# Mutating a nanobody against a Microbacterium testaceum anaerobic dehydrogenase

The target was an anaerobic dehydrogenase, typically selenocysteine-containing, from Microbacterium testaceum, or possibly one domain of it.

Target sequence: MAAGKKRKGKRVDVEFKNTALTDALQTQDMAAIAFALRHGPTVVPLMRAGDADNPLDMGEVWTYRDPNTGQLALLLFSDAAHKPATLPPHIALQSPQWLRTFLGMHEEELTTVFIDIAGPHPIQASPADLIAALDA

Starting nanobody, numbered sequentially along the chain: QVQLVESGGGLVQPGGSLRLSCAASGFLFGFSLMSWVRQAPGEGFEWVSSIFGGGFTIDGDSAKGRFTTSRDDAKNTLYLQMSNLQPEDTGVYYCATFGSYPAGGSFVSWGQGTQVTVSS

Predicted complex (target, then binder):
Amino acid sequence: MAAGKKRKGKRVDVEFKNTALTDALQTQDMAAIAFALRHGPTVVPLMRAGDADNPLDMGEVWTYRDPNTGQLALLLFSDAAHKPATLPPHIALQSPQWLRTFLGMHEEELTTVFIDIAGPHPIQASPADLIAALDA
Amino acid sequence: QVQLVESGGGLVQPGGSLRLSCAASGFLFGFSLMSWVRQAPGEGFEWVSSIFGGGFTIDGDSAKGRFTTSRDDAKNTLYLQMSNLQPEDTGVYYCATFGSYPAGGSFVSWGQGTQVTVSS
């Protein structure tokens, strides 16, 4: 029986959440929201289970398209528990670098980004404004 | 500039139904996410549901199976159809809309509310 080895790292790897972002949203503190986005992960709904060959592909990420206007929305969450059951169950925990790159690649297609839309403390932003928050 | 006016509340017996309306003006209603929130006596606000411009809805736990949110973009009107009402549903119901980061946050504009009372 091999001896067990325990890693003394942070607990981010077992929970799909960013507590700093959740807290910042509750207070609606715009500077704290931007800081939490730059320094912690975001929960991203996916179209399908399993690891994507290209996680930056728009087709791997679940988005809402308004059938009347064609507007395309990305829905993000600070905590997997905040994701409503009406969305597919598949999620990824994505870094600020992933988010910044994804927004930049798809900014001509995305109209709006929502964070924590299924609850009392949502926020929305344009891709450009969210990129600015990530770059500050 | 943004105006939201709720109506359709009233007194109903347990198990009853009501349809709330929210007349909206002063913004591009068809492009806006809209929400219903409520406040029971002596309590904080509870999110009830949200609806996207194309009619996609996300319901809170209190709404699932009993409440249906809809919109008529031609009339700039948001609706909440409530069924099987219980005393716990008593409160003031508001429609609300959002600001955009970085200028605004969550529910930044509200109506005056409409009272729903469920009592025998």

Binding was never measured, and all structures and outcomes here came from prediction.

## The CDR loops and the interface rim

Candidate 1 introduced p.Ile58Leu + p.Ser106Leu into the starting binder, the initial running best. Ile58 in CDR2 had rested on target Pro84 and Ala118, while Ser106 in CDR3 had hydrogen-bonded to target Gln28 and the Pro122 backbone. The pair was computed to be strongly unfavorable and was dropped. Leu58 reached target Thr86, Leu87 and Ile117, but Leu106 merely lay against target Gln28, so the lost serine bonds were a plausible cost.

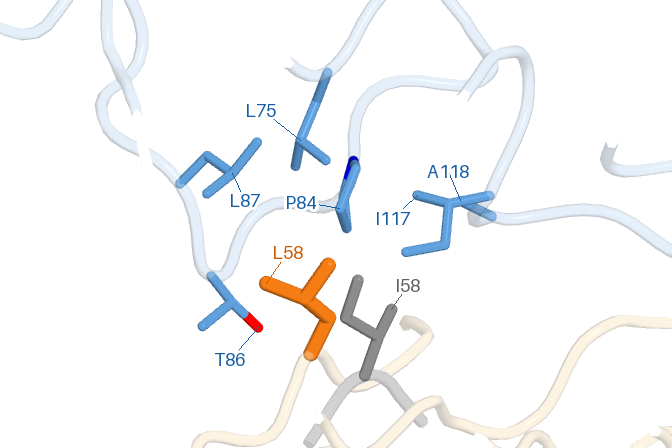
Binder p.Ile58Leu near target Pro84, Leu87 and Ala118, with the old side chain gray, the new one orange and target residues blue. Throughout, dashed lines are the polar contacts of just the one model drawn; only those that persist from model to model count as bonds in the text.

Candidate 2 carried p.Phe31Ala + p.Ser106Asp, changing the same serine and a CDR1 ring that had touched target Thr69 and Gln71. It scored below the running best. Ala31 made no lasting contact, and Asp106 bonded to target His121 but lacked serine's bond to the target Pro122 backbone. Either loss could have mattered.

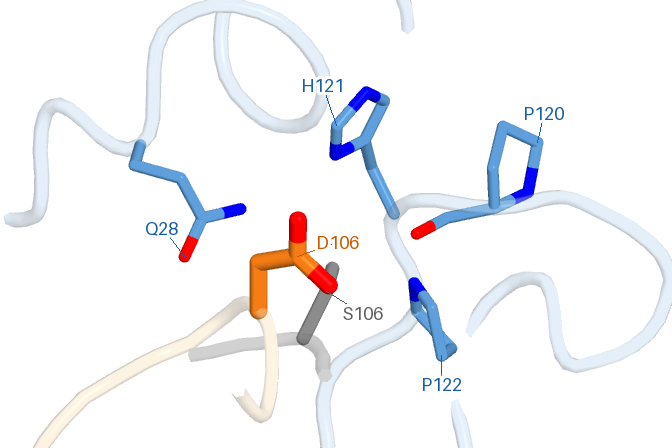
Binder p.Ser106Asp beside target Gln28, His121 and Pro122.

Candidate 3, p.Phe31Met + p.Gly54Asn, replaced that ring along with Gly54, whose CDR2 backbone had bonded to target Asp66. The modelled interaction got much weaker. Asn54 found a hydrogen bond to target Tyr64, but Met31 had no steady partner and binder Gly99 lost its bond to target Gln124. The new bond apparently did not cover the losses.

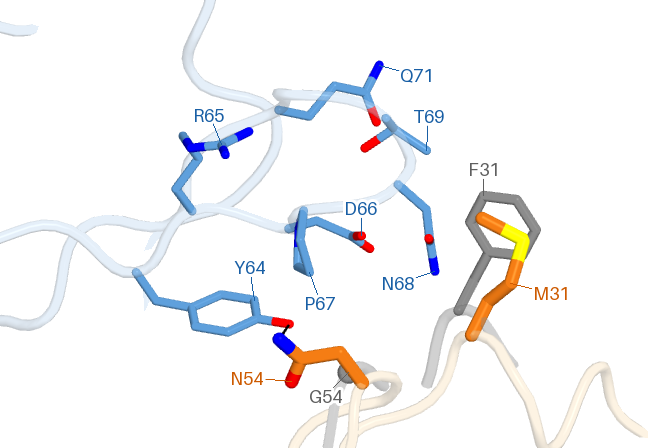
Binder p.Phe31Met + p.Gly54Asn near target Tyr64, Asp66 and Thr69.

In candidate 4, p.Gly30Asp + p.Gly104Asn altered a CDR1 glycine that had grazed target Asp66 and a CDR3 glycine just within reach of target Met30 and Ile123. It came out behind in the prediction. Neither polar side chain engaged the target, so glycine's backbone freedom may have been given up for nothing.

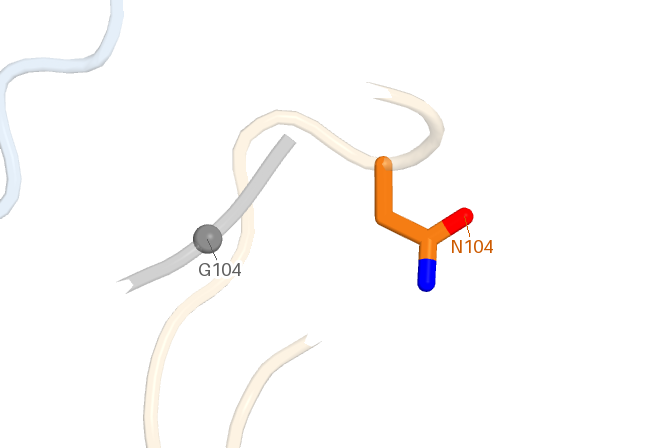
Binder p.Gly104Asn, with the old binder laid onto the new pose and no target residue near enough to draw.

Candidate 5 combined p.Phe56Tyr + p.Gly99Leu. Phe56 in CDR2 had nestled against target Trp62, Tyr64 and Leu87, and the Gly99 backbone in CDR3 had bonded to target Gln124. This was a far poorer predicted binder. Tyr56 lost target Leu87, while Leu99 met target Gln28 and binder Ser106 lost its bonds there, suggesting that leucine crowded the loop.

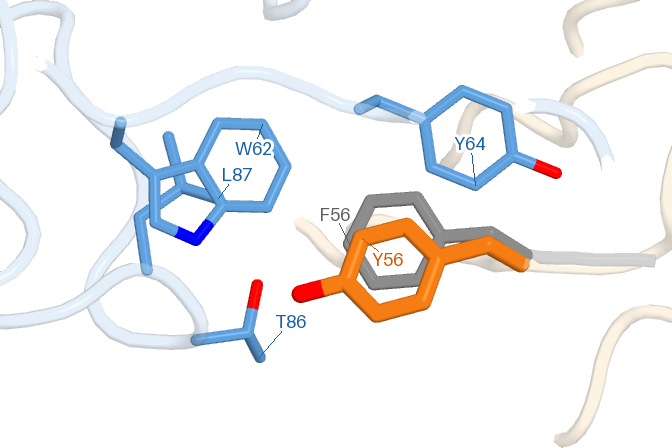
Binder p.Phe56Tyr among target Trp62, Tyr64 and Leu87.

## The hydrophobic center

Candidate 6 was p.Phe52Pro + p.Pro102Ile. Phe52 in CDR2 had covered target strand residues Tyr64, Leu75 and Phe114, and Pro102 in CDR3 had touched target Asp129. It scored far below the running best, and the binder could not be placed reliably. Removing a central aromatic ring was a likely cause, though moving prolines could also have reshaped both loops.

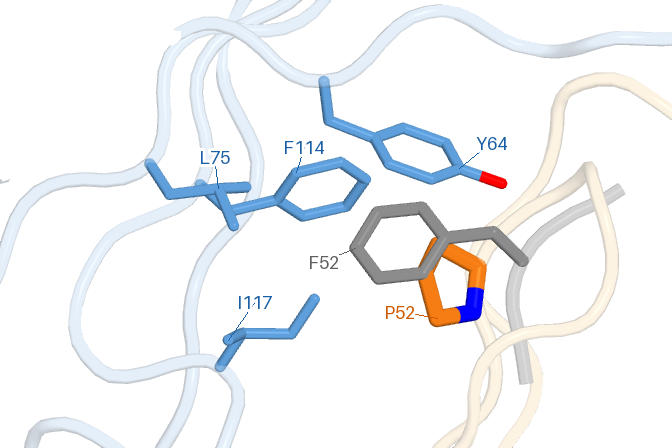
Binder p.Phe52Pro facing target Tyr64, Leu75 and Phe114.

Candidate 7 introduced p.Ser50Asn + p.Tyr101Asn. Ser50 in CDR2 had only brushed target Ile117, whereas Tyr101 in CDR3 had spanned target Met30, Ile123, Ala125, Asp129 and Ala133. The change was computed to be highly unfavorable. No dependable complex emerged, perhaps because a small amide could not cover that largely nonpolar patch.

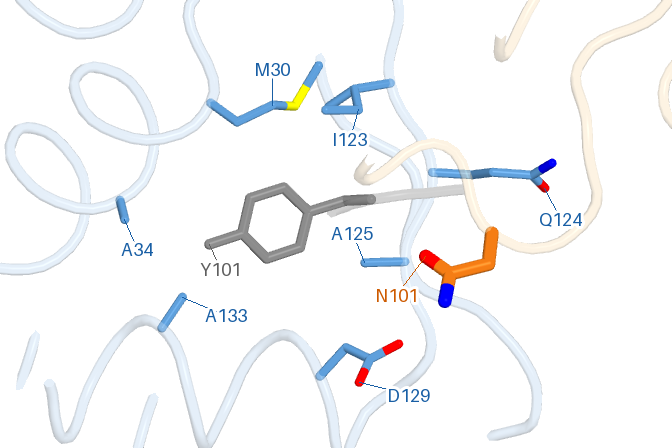
Binder p.Tyr101Asn, laid onto the earlier pose, near target Met30, Ile123 and Ala133.

Candidate 8, p.Ile58Val + p.Phe98Gln, shortened the residue beside target Pro84 and replaced a CDR3 ring that had lain on target Ile117, Pro122 and Gln124. It fell far behind in the prediction. Its position on the target was uncertain, but both mutations removed nonpolar surface, which probably contributed.

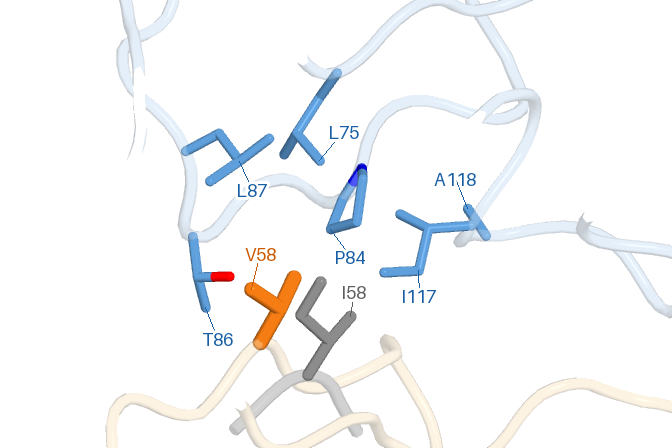
Binder p.Ile58Val near target Pro84, Ile117 and Ala118.

In candidate 9, p.Leu33Met + p.Ile58Asn changed the same isoleucine and a CDR1 leucine that had contacted target Phe114 and Ile117. The result was a much poorer predicted binder, with no trustworthy placement. A polar amide may have suited the surface around target Pro84 badly, although methionine's effect was not separated.

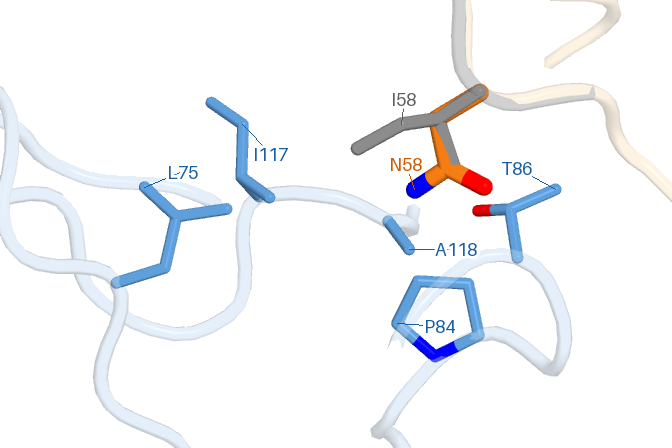
Binder p.Ile58Asn, laid onto the earlier pose, near target Pro84, Ile117 and Ala118.

Candidate 10 paired p.Phe52Lys + p.Thr57Asn in CDR2, replacing the ring on target Tyr64, Leu75 and Phe114 and a threonine that had skimmed target Thr86. The modelled interaction became far weaker, and no clear arrangement was found. Putting a charge against hydrophobic strands was the likeliest penalty.

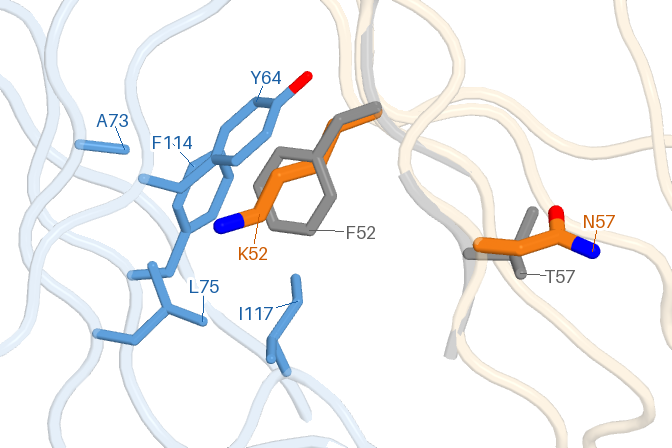
Binder p.Phe52Lys + p.Thr57Asn, laid onto the earlier pose, near target Tyr64, Leu75 and Phe114.

## CDR3 and the CDR2 turn

Candidate 11 carried p.Gly53Val + p.Gly104Ala. Gly53 had lightly touched target Asp66 and Asn68, as Gly104 had target Met30 and Ile123. It scored below the running best. The Val53 backbone bonded to target Tyr64, but Ala104 found no partner, binder Phe31 disengaged, and binder Gly54 lost its bond to target Asp66. Those losses may have outweighed the gain.

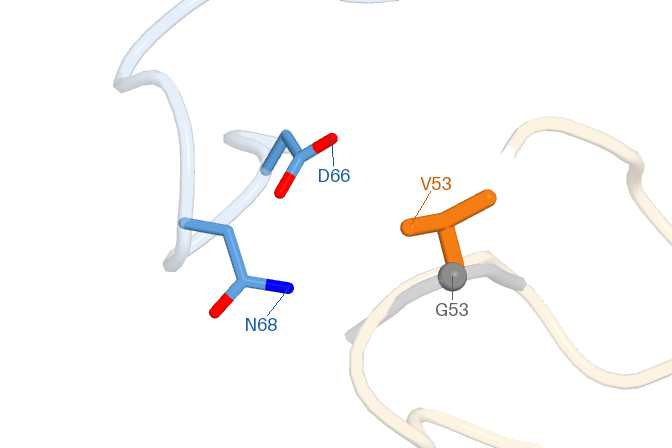
Binder p.Gly53Val beside target Asp66 and Asn68.

Candidate 12, p.Tyr101Phe + p.Gly104Val, changed the ring on the target Met30 and Ile123 patch and the glycine at its edge. It was computed to be unfavorable. Phe101 lost target Asp129 but added Ile33, Ala34 and Leu130, while Val104 made no steady contact. The contacts did not readily explain the result.

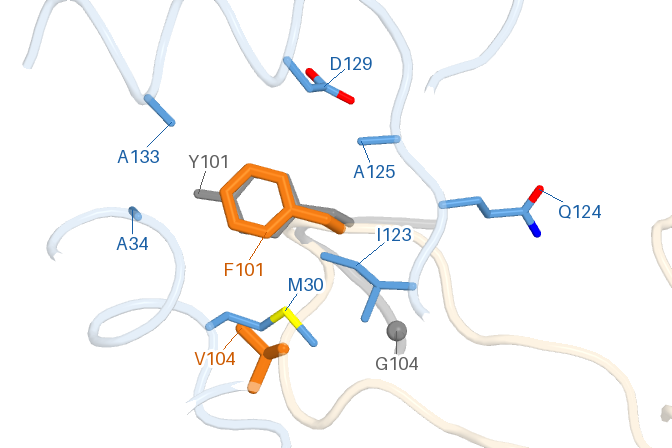
Binder p.Tyr101Phe + p.Gly104Val near target Met30, Ile123 and Asp129.

Candidate 13 was p.Ser106Ala + p.Phe107Tyr. Ser106 had bonded to target Gln28 and Pro122, and Phe107 had leaned on target Pro120 and Pro122. The modelled interaction got weaker. Ala106 scarcely reached target Gln28 and Tyr107 held no contact, suggesting that this stretch of CDR3 had loosened. The starting design remained the running best.

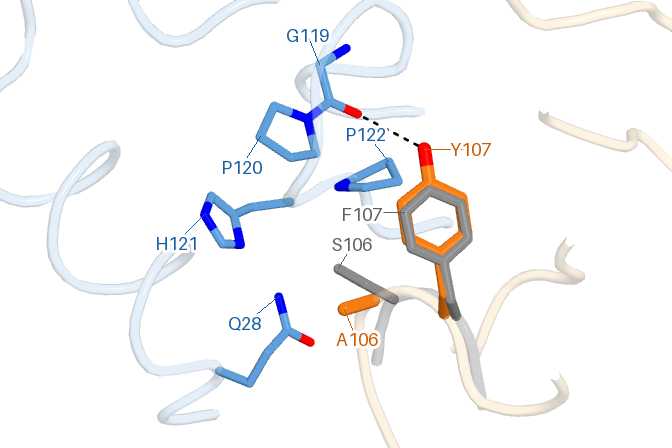
Binder p.Ser106Ala + p.Phe107Tyr near target Gln28, Pro120 and Pro122.

Candidate 14 combined p.Gly53Pro + p.Gly105Phe. Gly53 had grazed target Asp66 and Asn68, and Gly105 had made only glancing contact with target Gln28, Met30, Pro122 and Ile123. It came out ahead in the prediction, and both mutations were carried forward in the new running best. The pose shifted, with Phe105 spread over target Met30, Ile33, Ile123, Ala125, Leu130 and Ala133, much of the patch that binder Tyr101 had originally covered. The Pro53 backbone bonded to target Tyr64, and binder framework Phe45 reached target Pro120. Burying the new ring plausibly helped, as might a stiffer CDR2 turn, but neither mutation was tested alone.

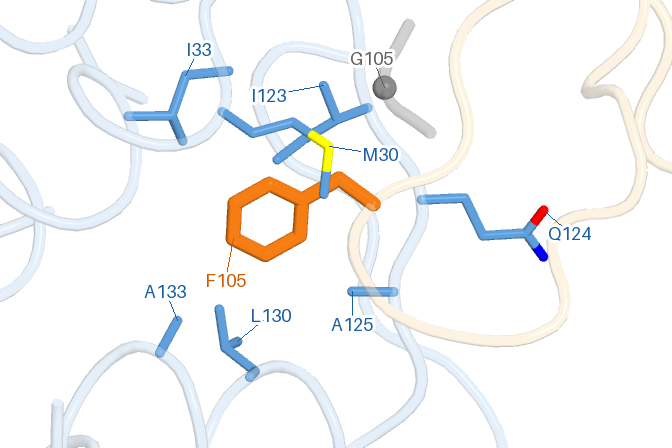
Binder p.Gly105Phe, with the old binder laid onto the new pose, near target Met30, Ile33, Ile123 and Leu130.

## The target helices and the loops facing CDR2

Candidate 15 added p.Phe56Ile + p.Gly104Arg to that design. Phe56 had contacted target Trp62, Tyr64, Thr86 and Leu87, while Gly104 had hovered near target Met30 and Asp129. It scored far below the running best. Ile56 kept only target Tyr64, and Arg104 touched target Met30 without forming a salt bridge to Asp129. Lost aromatic coverage was a likely contributor.

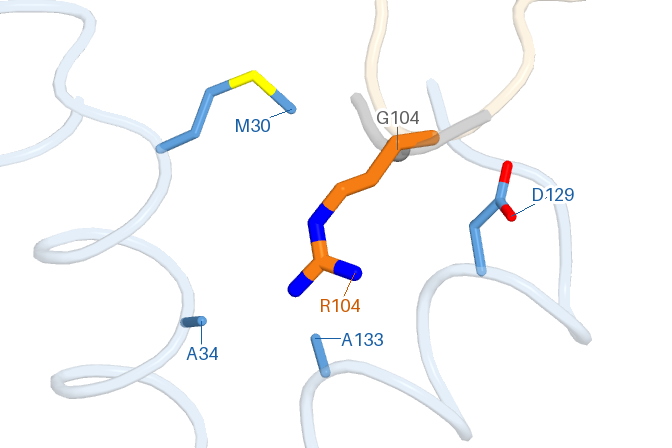
Binder p.Gly104Arg near target Met30, Ala34 and Asp129.

Candidate 16, p.Gly54Ile + p.Phe105Trp, changed a glycine loosely adjoining target Tyr64, Pro67 and Asn68 and enlarged the ring on the target Met30 patch. It was a poorer predicted binder. Ile54 met target Pro67, Trp105 traded target Ile33 for Asp129, and binder Phe107 also lost target Ile33. Extra bulk at either site may have disturbed the fit.

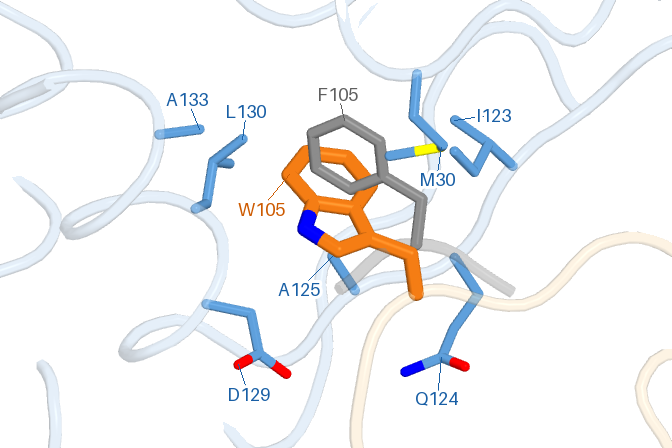
Binder p.Phe105Trp among target Met30, Ile123, Asp129 and Leu130.

Candidate 17 introduced p.Ile58Leu + p.Val108Pro. Ile58 had sat on target Pro84, Thr86 and Ile117, and Val108 in CDR3 on target Pro122. The modelled interaction got stronger, making this the running best. Leu58 exchanged target Ile117 for Leu87, and Pro108 stayed on target Pro122. Leucine may have fitted better, or proline may have steadied CDR3. Since Leu58 also appeared in candidate 1, its accompanying mutation or the surrounding pose evidently mattered.

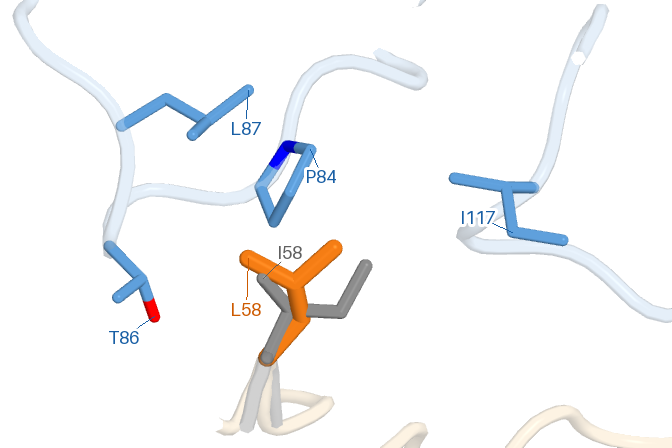
Binder p.Ile58Leu beside target Pro84, Thr86, Leu87 and Ile117.

Candidate 18 carried p.Ser50Lys + p.Gly54Tyr. Ser50 had been in faint contact with target Ile117, and Gly54 with target Tyr64 and Pro67. The pair was computed to be strongly unfavorable and was discarded. Lys50 bonded to the target backbone at Ile117 and Gly119, and Tyr54 to target Asn68, while binder Phe98 lost target Ile117. The added bonds did not explain the decline, although burying lysine's charge might have.

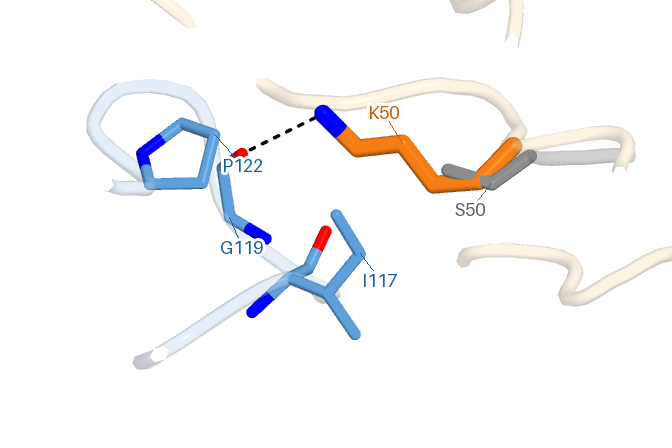
Binder p.Ser50Lys near target Ile117, Gly119 and Pro122.

## The whole interface

The overall best was candidate 17, a better predicted binder than the start, with a confidently modelled interface. It carried p.Gly53Pro + p.Ile58Leu + p.Gly105Phe + p.Val108Pro.

Final sequence: QVQLVESGGGLVQPGGSLRLSCAASGFLFGFSLMSWVRQAPGEGFEWVSSIFPGGFTLDGDSAKGRFTTSRDDAKNTLYLQMSNLQPEDTGVYYCATFGSYPAGFSFPSWGQGTQVTVSS

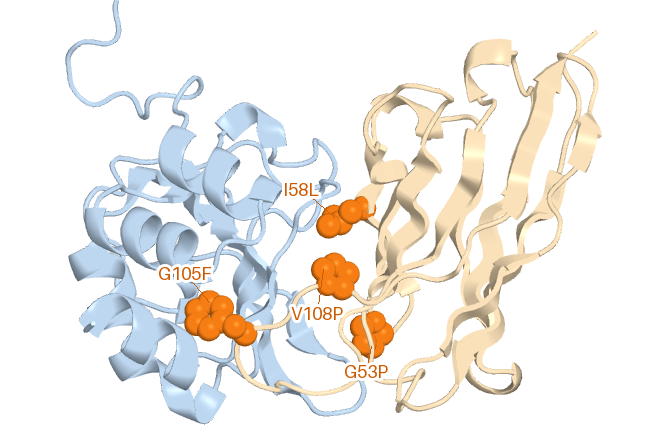
The final complex, with the target pale blue, the binder pale orange and the side chains that differ from the start as orange spheres.

The predictions favored a broad, mostly hydrophobic binder face. Phenylalanine at binder position 105 covered the target patch of Met30, Ile123, Ala125, Leu130 and Ala133, with binder Phe107 alongside. Binder Phe52 and Phe56 supplied rings around target Tyr64, and binder Leu33 and Phe98 covered target Phe114 and Ile117. An aliphatic residue at binder position 58, finally leucine, suited the target Pro84 loop. Prolines at binder positions 53 and 108 were favored, each as part of a pair. The final hydrogen bonds came from the binder backbone at positions 53, 104 and 106, reaching target Tyr64, Asp129 and Gln124 respectively.

The predictions disfavored candidates that removed the rings at binder positions 52, 56 or 98, or put polar groups into the hydrophobic center. Every candidate replacing binder Phe31, Ser50, Gly54, Tyr101, Gly104 or Ser106 also fell behind, even when it gained contacts. Because all mutations came in pairs, these preferences for individual positions remained inferences.